Biochemist: The target is the DNA-processing protein DprA from Lactobacillaceae, or possibly one domain of it: MTLKEYLLRIHLCSGIGLVSENKIFEFIKINHQIPSDYDLMLLLNLNFQKTRNLYQLIYSDKITRLIEQNLCQFDYITILDETYPEKLREIYQPPLVLFYKGDLNLLNYPILGVVGARKHSQYANEVLNQLLPTVIQKPIVTISGLAHGVDSLCHRITIGNHGKTIGVIGTGLDICYPHENQQLQQEMMKNHLVISEFKATSSPRAFHFPLRNRIIAGLCDSILVVEARKKSGSLITANLALQENRNVLVVPGKINSELSVGCNLLFKDGAKPIFDSQDILEEFRMT

The starting design is a 65-residue minibinder: MKEELKEIFKGLSEDNFYDKFVKFIRLIFKKNGLPVPDDGHELLKPVKNLSKALIKFDELYEELR

Predicted starting complex, target first:
Amino acid sequence: MTLKEYLLRIHLCSGIGLVSENKIFEFIKINHQIPSDYDLMLLLNLNFQKTRNLYQLIYSDKITRLIEQNLCQFDYITILDETYPEKLREIYQPPLVLFYKGDLNLLNYPILGVVGARKHSQYANEVLNQLLPTVIQKPIVTISGLAHGVDSLCHRITIGNHGKTIGVIGTGLDICYPHENQQLQQEMMKNHLVISEFKATSSPRAFHFPLRNRIIAGLCDSILVVEARKKSGSLITANLALQENRNVLVVPGKINSELSVGCNLLFKDGAKPIFDSQDILEEFRMT
Amino acid sequence: MKEELKEIFKGLSEDNFYDKFVKFIRLIFKKNGLPVPDDGHELLKPVKNLSKALIKFDELYEELR
């Protein structure tokens, strides 16, 4: 069994969370070998019976069938692969396994994240149609979460202007959430890239989406925020990007608009105001 | 703390995630004797590792569901 296959097996085991997964990876980095059952007991602070149950699960036919189910339709990379993005390697608790469909080479380009309100105004639509076409004439790939609203605008405008885009989702790749994005997700799987930390058949869960957002923040070089209410999840994504030392760019909005209060707050944290496409291109040194 | 967390996790959805996560951070700050601003943006500012906080929130949700 290869170290890459072992990481996939660990990732598919119920009861192993991201923190435990990363502890096992730290062992593999140091020792260049698969941990024994004794190593797992110490790493994860398990009693004898829990260690035995985990060891049996890792090597079980159940996990083999899950691997076959995912690999029937989708590919994967692990943090051990040379193709795994260096920027993502460096975040806190990086995803050890990513499932994908589409062109993995898109991860090698400069990446602009685009996030914002799920219930956006016509202003968001107008602004993104004004800004994105010029930006994507450069070798810049957009990334977003395939959610309603600004995420969908990002992907559709990028595609409609012959650019390339990456979707990061909080479900298995075989599930489209929201349902309204089914055709968009299929198009992106064919001609672009969709990635997920979650195995096939994983249903949408409320907490999957903030976890997914750390991957968006970790992959982008810059993130553009368009319309965010004060209590928006996109502000969490922007703050994750700030903490990973990514450039945070904000389309200014009216101070009396609820769709602008949240994103305008980011200016107090040092976010760059965007007035035109050249303001974005400066962050990529492509002016 | 366990009972307070169960209340926070009750009815967790994508639409209320920010509010529930802010309540979680408030609970942690109160238990550690830290200042607790009323504004969620100001509360999240001093969180040195937001990704760690999100991952911990998820782990506790899975543990207590």

Where do the two meet?

Structural biologist: The site centres on helical parts of the target that display the nonpolar Phe207, Pro210, Leu211, Ile236 and Leu240. Around them lie Val19, Tyr92, Gln243 and charged residues such as Arg118, Lys231 and Asp269. The binder covers this surface with its second, third and fourth helices and nearby loops. All the structures and effects here are computed predictions, plausible but untested by experiment.

Biochemist: Each step modifies the parent sequence, meaning the best design so far. What happens with V47I, in the loop before the binder's fourth helix?

Structural biologist: Predicted affinity is far lower. In the parent sequence, Val47 makes a backbone hydrogen bond to the target's Gln243, while the variant has no reliable placement on the target. Isoleucine has the same backbone groups, so that bond doesn't explain the loss. The loop may have little room for an extra carbon. Valine stays.

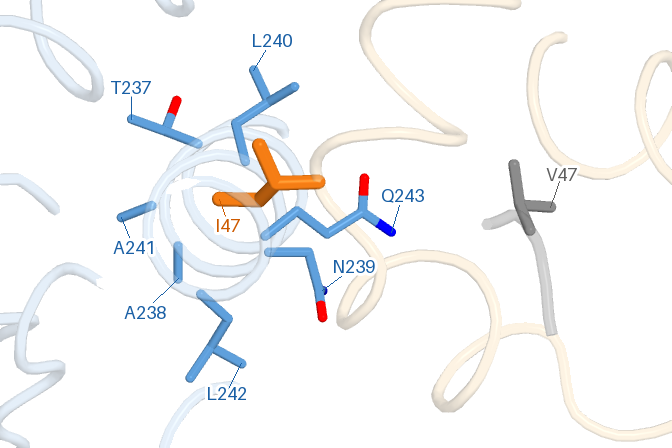
V47I laid onto the parent's pose near target residues 237 to 243, with the old side chain gray, the new one orange and the target's residues blue. Each close-up shows one of several predicted models, with close polar atoms joined by dashes; the text counts only contacts that most of the models share.

Biochemist: And L54Y, in the fourth helix?

Structural biologist: That is a much poorer predicted binder. The binder's Leu54 rests against the target's Ile236 and Leu240, and with tyrosine there the complex can't be modelled with confidence. A large ring tipped with a hydroxyl probably fits badly among these aliphatic side chains, so leucine is retained.

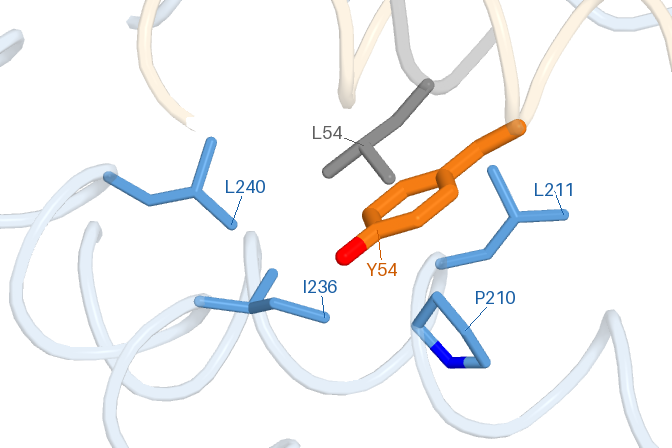
L54Y with the target's Pro210, Leu211, Ile236 and Leu240.

Biochemist: What about D58A together with L60Y, further along that helix?

Structural biologist: The pair is predicted to improve binding greatly. Binder residue 58 lies against the target's Phe207 and Leu211 as either aspartate or alanine, and residue 60 makes no consistent target contact in either form. Elsewhere, the binder's Phe21 now reaches the target's Ile236, and its Leu54 reaches Pro210.

Burying a carboxylate against nonpolar groups costs it its hydration, so alanine plausibly lets the helix settle more comfortably. Tyr60 could also help through the binder's own fold, and the credit can't be divided. Both changes enter the parent sequence.

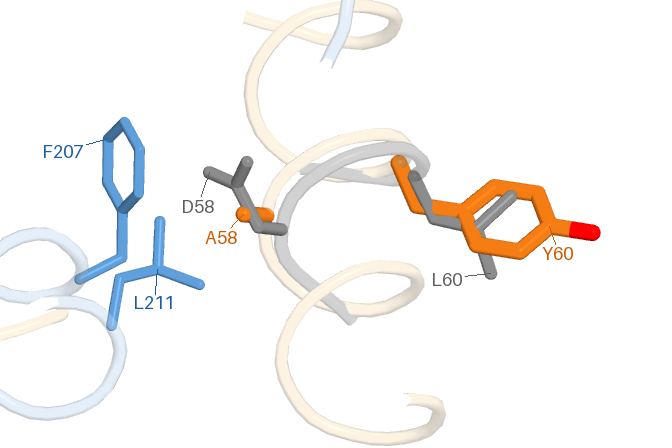
D58A and L60Y with the target's Phe207 and Leu211.

Biochemist: How does R65A, at the binder's C-terminus, fare?

Structural biologist: Predicted affinity is essentially unchanged. Arg65 sits near a like charge, the target's Arg205, whereas alanine has no lasting contact. Removing a repulsion sounds helpful, but a chain end can probably move aside, with water screening the charges. The parent sequence keeps arginine.

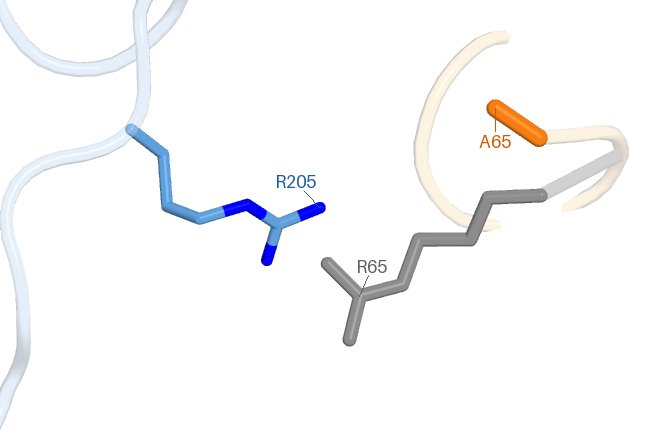
R65A with the target's Arg205.

Biochemist: What does E59V do, back in the fourth helix?

Structural biologist: It is predicted to impair binding severely. The binder's Glu59 touches the target's Val19 and hydrogen-bonds to its backbone, and the variant yields no dependable binding geometry. Valine's side chain can't make that bond, and its branched shape is less suited to a helix. Either could contribute, and the change is dropped.

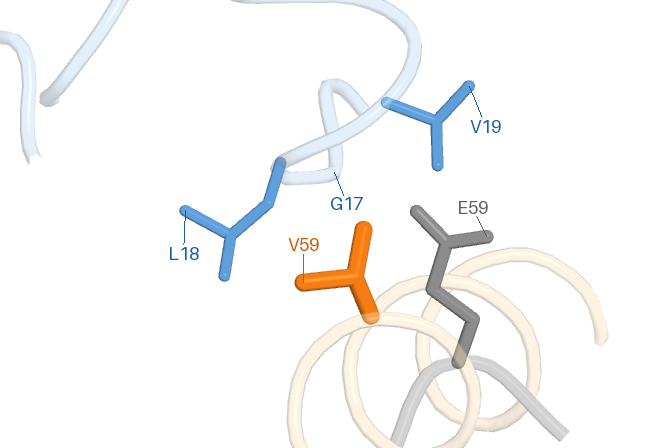
E59V laid onto the parent's pose, with the target's Gly17, Leu18 and Val19.

Biochemist: Suppose the neighbours change together, as L54V and I55R.

Structural biologist: The result is a far poorer predicted binder. In the parent sequence, Leu54 meets the target's Pro210, Ile236 and Leu240, while Ile55 meets its Leu18, Tyr92 and Gln93. The variant's position on the target is uncertain. Valine may leave a gap, and arginine may bring a charge where a compact nonpolar group fits better. I can't say which matters more, and neither is kept.

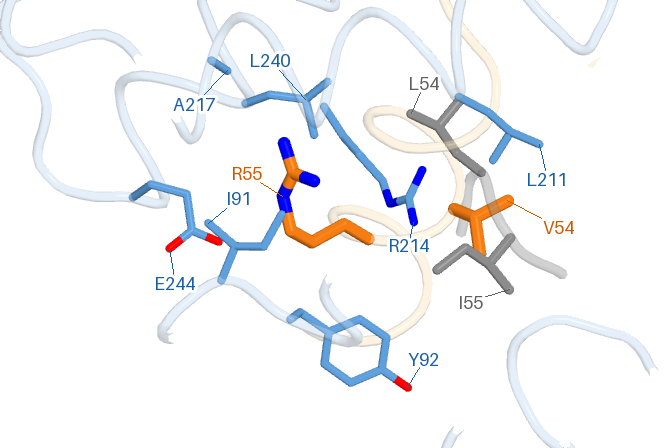
L54V and I55R laid onto the parent's pose, with target residues including Tyr92, Leu211, Arg214 and Leu240.

Biochemist: And L50F, at the start of the same helix?

Structural biologist: Predicted affinity is much lower. Leu50 nestles against the target's Asn239 and Leu240 and makes a backbone hydrogen bond to Gln243. Phenylalanine preserves all that and also brushes Ile236 and Gln243, but the binder's Phe21 loses touch with Ile236. The ring may crowd its neighbours, so touching more of the target need not mean fitting it better. Leucine remains.

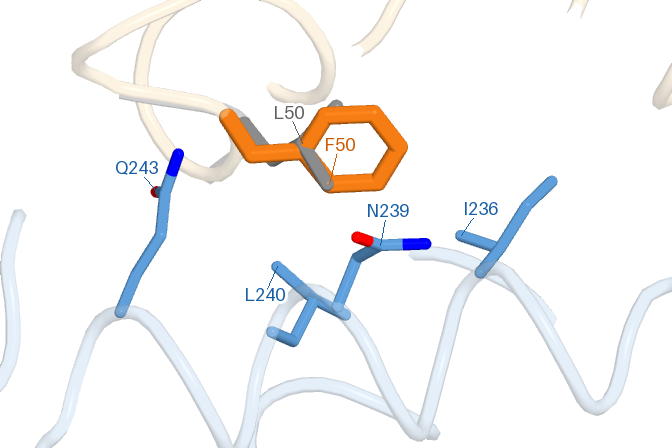
L50F with the target's Ile236, Asn239, Leu240 and Gln243.

Biochemist: What comes of V47L with E62M?

Structural biologist: Together they are predicted to impair binding sharply. Binder residue 47 keeps its backbone bond to the target's Gln243, and residue 62 still leans on Phe207. The losses lie elsewhere: the binder's Glu14 gives up a hydrogen bond to the target's Tyr177, Phe21 leaves Ile236, and Ala58 leaves Leu211. That suggests a shift across the interface. The earlier V47I result makes me suspect position 47, but methionine could share the blame. Both changes are discarded.

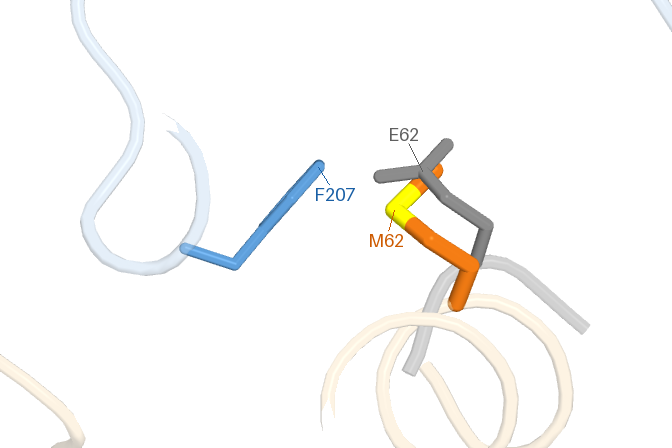
E62M with the target's Phe207.

Biochemist: How about L12Y, in the loop before the binder's second helix?

Structural biologist: This is a better predicted binder. Leucine touches only the target's Ala206. Tyrosine keeps that contact, extends to Phe207 and hydrogen-bonds to the backbone of Ala206. A ring with a polar tip seems well suited to a spot offering both nonpolar surface and an available backbone group.

There is some rearrangement too. The binder's Tyr18 gains the target's Ser232 and its Leu44 gains Ile236, while its Leu54 slips away from Ile236 and Leu240. Tyr12 joins the parent sequence.

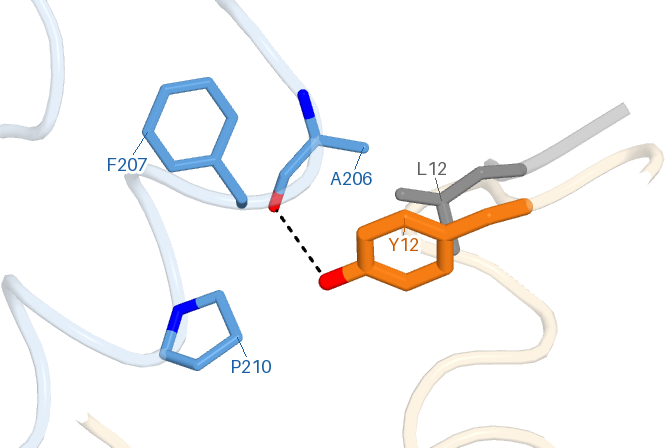
L12Y with the target's Ala206, Phe207 and Pro210.

Biochemist: And next door, S13D?

Structural biologist: Predicted affinity stays about level. Serine and aspartate both only graze the target's Ala206, so the added charge probably faces mostly water. Serine stays.

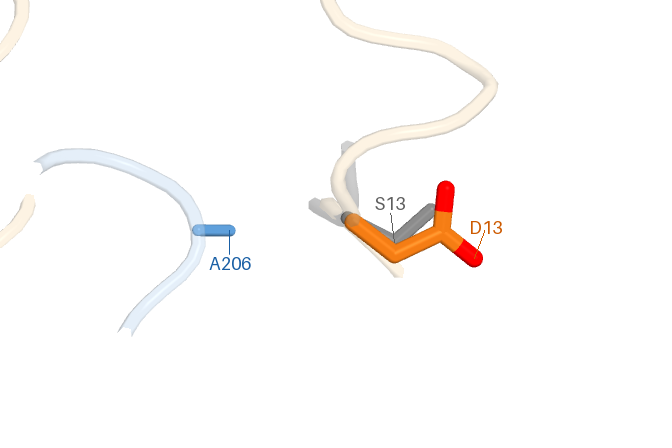
S13D with the target's Ala206.

Biochemist: What if S13D is combined with V47I?

Structural biologist: Then predicted affinity is lower. Binder residue 13 still skims the target's Ala206, and Ile47 retains the backbone bond to Gln243. Since S13D alone is neutral on this parent sequence, isoleucine is the likely cause, although the contacts don't show why. The penalty is milder than in the first step, but points the same way. Neither change is adopted.

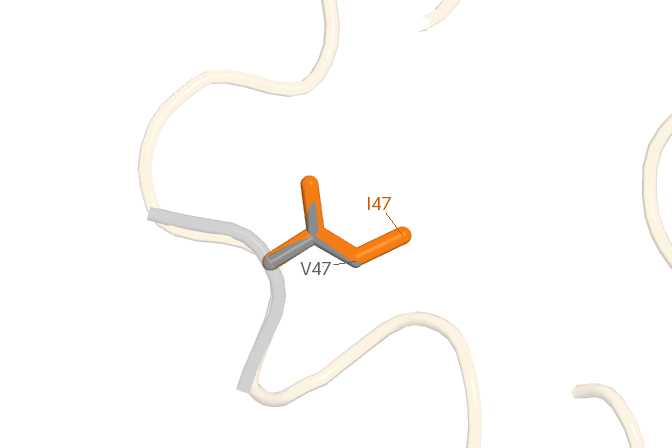
V47I, with no target residue close enough to be drawn.

Biochemist: What about L44I, in the third helix, with E62Q?

Structural biologist: That variant is a poorer predicted binder. Ile44 touches the target's Ile236, as leucine does, and adds Asn239. Gln62 stays against the target's Phe207, and the binder's Glu59 regains a bond to the Val19 backbone that the current parent lacks. Nothing there accounts for a decline. Isoleucine branches closer to the backbone and might strain the helix, but this step can't separate the changes. The parent sequence stands.

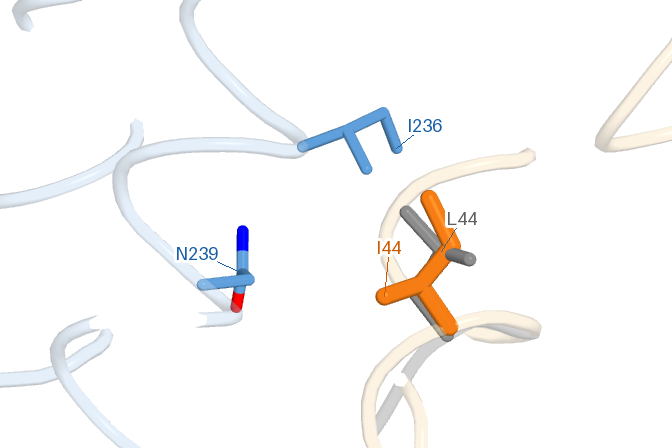
L44I with the target's Ile236 and Asn239.

Biochemist: And P46S, at the end of the third helix?

Structural biologist: It is predicted to improve binding. Neither proline nor serine has a persistent contact with the target. The neighbouring binder residue, Lys45, now lies snugly against the target's Asp269, its salt-bridge partner, while the binder's Asp39 loses its bridge to Lys230. The effect is presumably indirect: replacing proline frees the backbone and restores an amide hydrogen, which may let this turn sit better. Ser46 is carried forward.

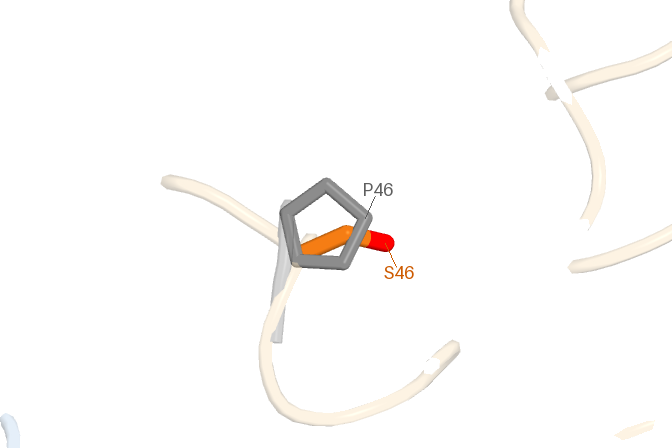
P46S, with no target residue near enough to be shown.

Biochemist: How do Y18E, in the second helix, and K52L, in the fourth, do together?

Structural biologist: Predicted affinity is far lower. Glu18 touches the same target residues as tyrosine, Lys231, Ser232 and Ile236, but puts a charge near the nonpolar Ile236 in place of a broad ring. Binder residue 52 moves from the target's Tyr92 to Gln93, and the binder's Ser51 and Ile55 also lose Tyr92. Its Glu14 draws away from Tyr177, though Leu54 recovers Ile236 and Leu240. Losing the ring or the hold on Tyr92 could explain the result, and neither change survives.

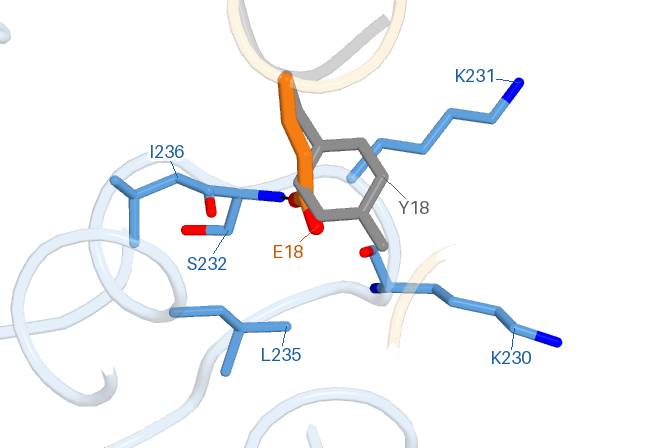
Y18E with target residues including Lys231, Ser232 and Ile236.

Biochemist: What about S13E with R65L?

Structural biologist: The variant is neither a better nor a poorer predicted binder. Glu13 only just reaches the target's Ala206, like serine, and Leu65 removes the like charge near Arg205 without finding a partner. The binder's Glu14 no longer rests against the target's Tyr177, at no evident net cost. Both positions again look tolerant, and the parent sequence is unaltered.

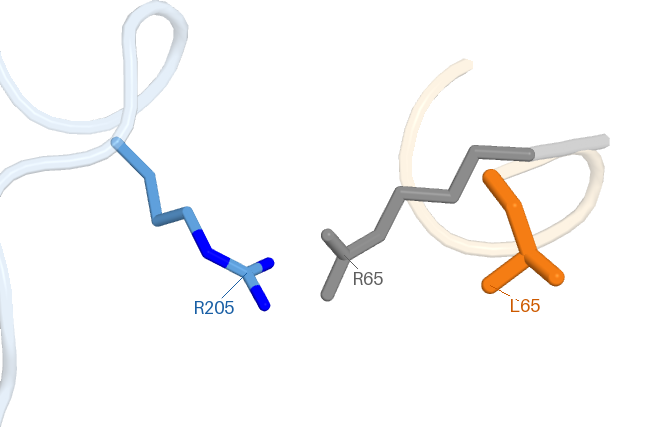
R65L with the target's Arg205.

Biochemist: And E62Q alone?

Structural biologist: Predicted affinity hardly moves. Glutamine lies against the target's Phe207 just as glutamate does, so the charge seems dispensable. The binder's Leu54 gains the target's Leu211 and Glu59 bonds to the Val19 backbone, without clear benefit. This points to L44I as the trouble in the earlier pair, although the parent differs slightly. Glutamate stays.

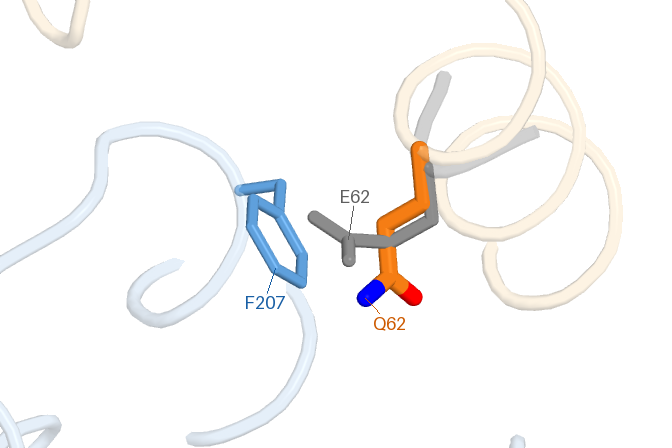
E62Q with the target's Phe207.

Biochemist: Which design is best overall?

Structural biologist: The one carrying L12Y, P46S, D58A and L60Y. It is a far better predicted binder than the start, with a confidently modelled interface: MKEELKEIFKGYSEDNFYDKFVKFIRLIFKKNGLPVPDDGHELLKSVKNLSKALIKFAEYYEELR

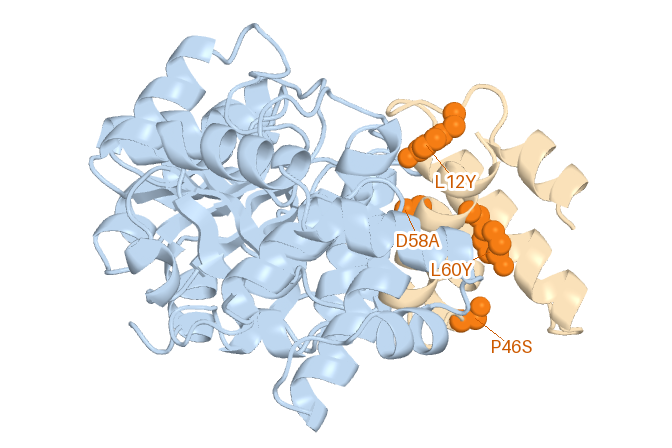
The final complex, with the target pale blue, the binder pale orange and the side chains changed by L12Y, P46S, D58A and L60Y as orange spheres.

Biochemist: So what does this target want from a binder?

Structural biologist: The predictions favor closely fitted nonpolar side chains along the binder's fourth helix. That means leucine at 50 against the target's Asn239 and Leu240, leucine at 54 by Pro210, and probably isoleucine at 55 by Tyr92. Alanine at 58 appears to suit the target's Phe207 and Leu211, though its gain comes paired with Tyr60. The binder's Phe17, Tyr18, Phe21 and Leu44 surround the target's Ile236, and tyrosine at 12 supplies both a ring and a hydrogen bond at Ala206.

Around that core, the favored design keeps Glu59 beside the target's Val19 and backbone bonds from positions 47 and 50 to Gln243. Its Glu14 and Asp15 pair with the target's Arg118, Asp19 with Lys231, and His41 and Lys45 with Asp269, though these charge pairs are not probed individually. Serine is preferred to proline at 46, while positions 13 and 65 tolerate the substitutions tried, and 62 accepts glutamine.

The predictions argue against aromatic rings at 50 or 54, valine at 59, enlarging Val47, and probably isoleucine at 44. They also disfavor the pairs that introduce charge at 18 or 55. A new side chain is most promising where it fits without displacing its neighbours.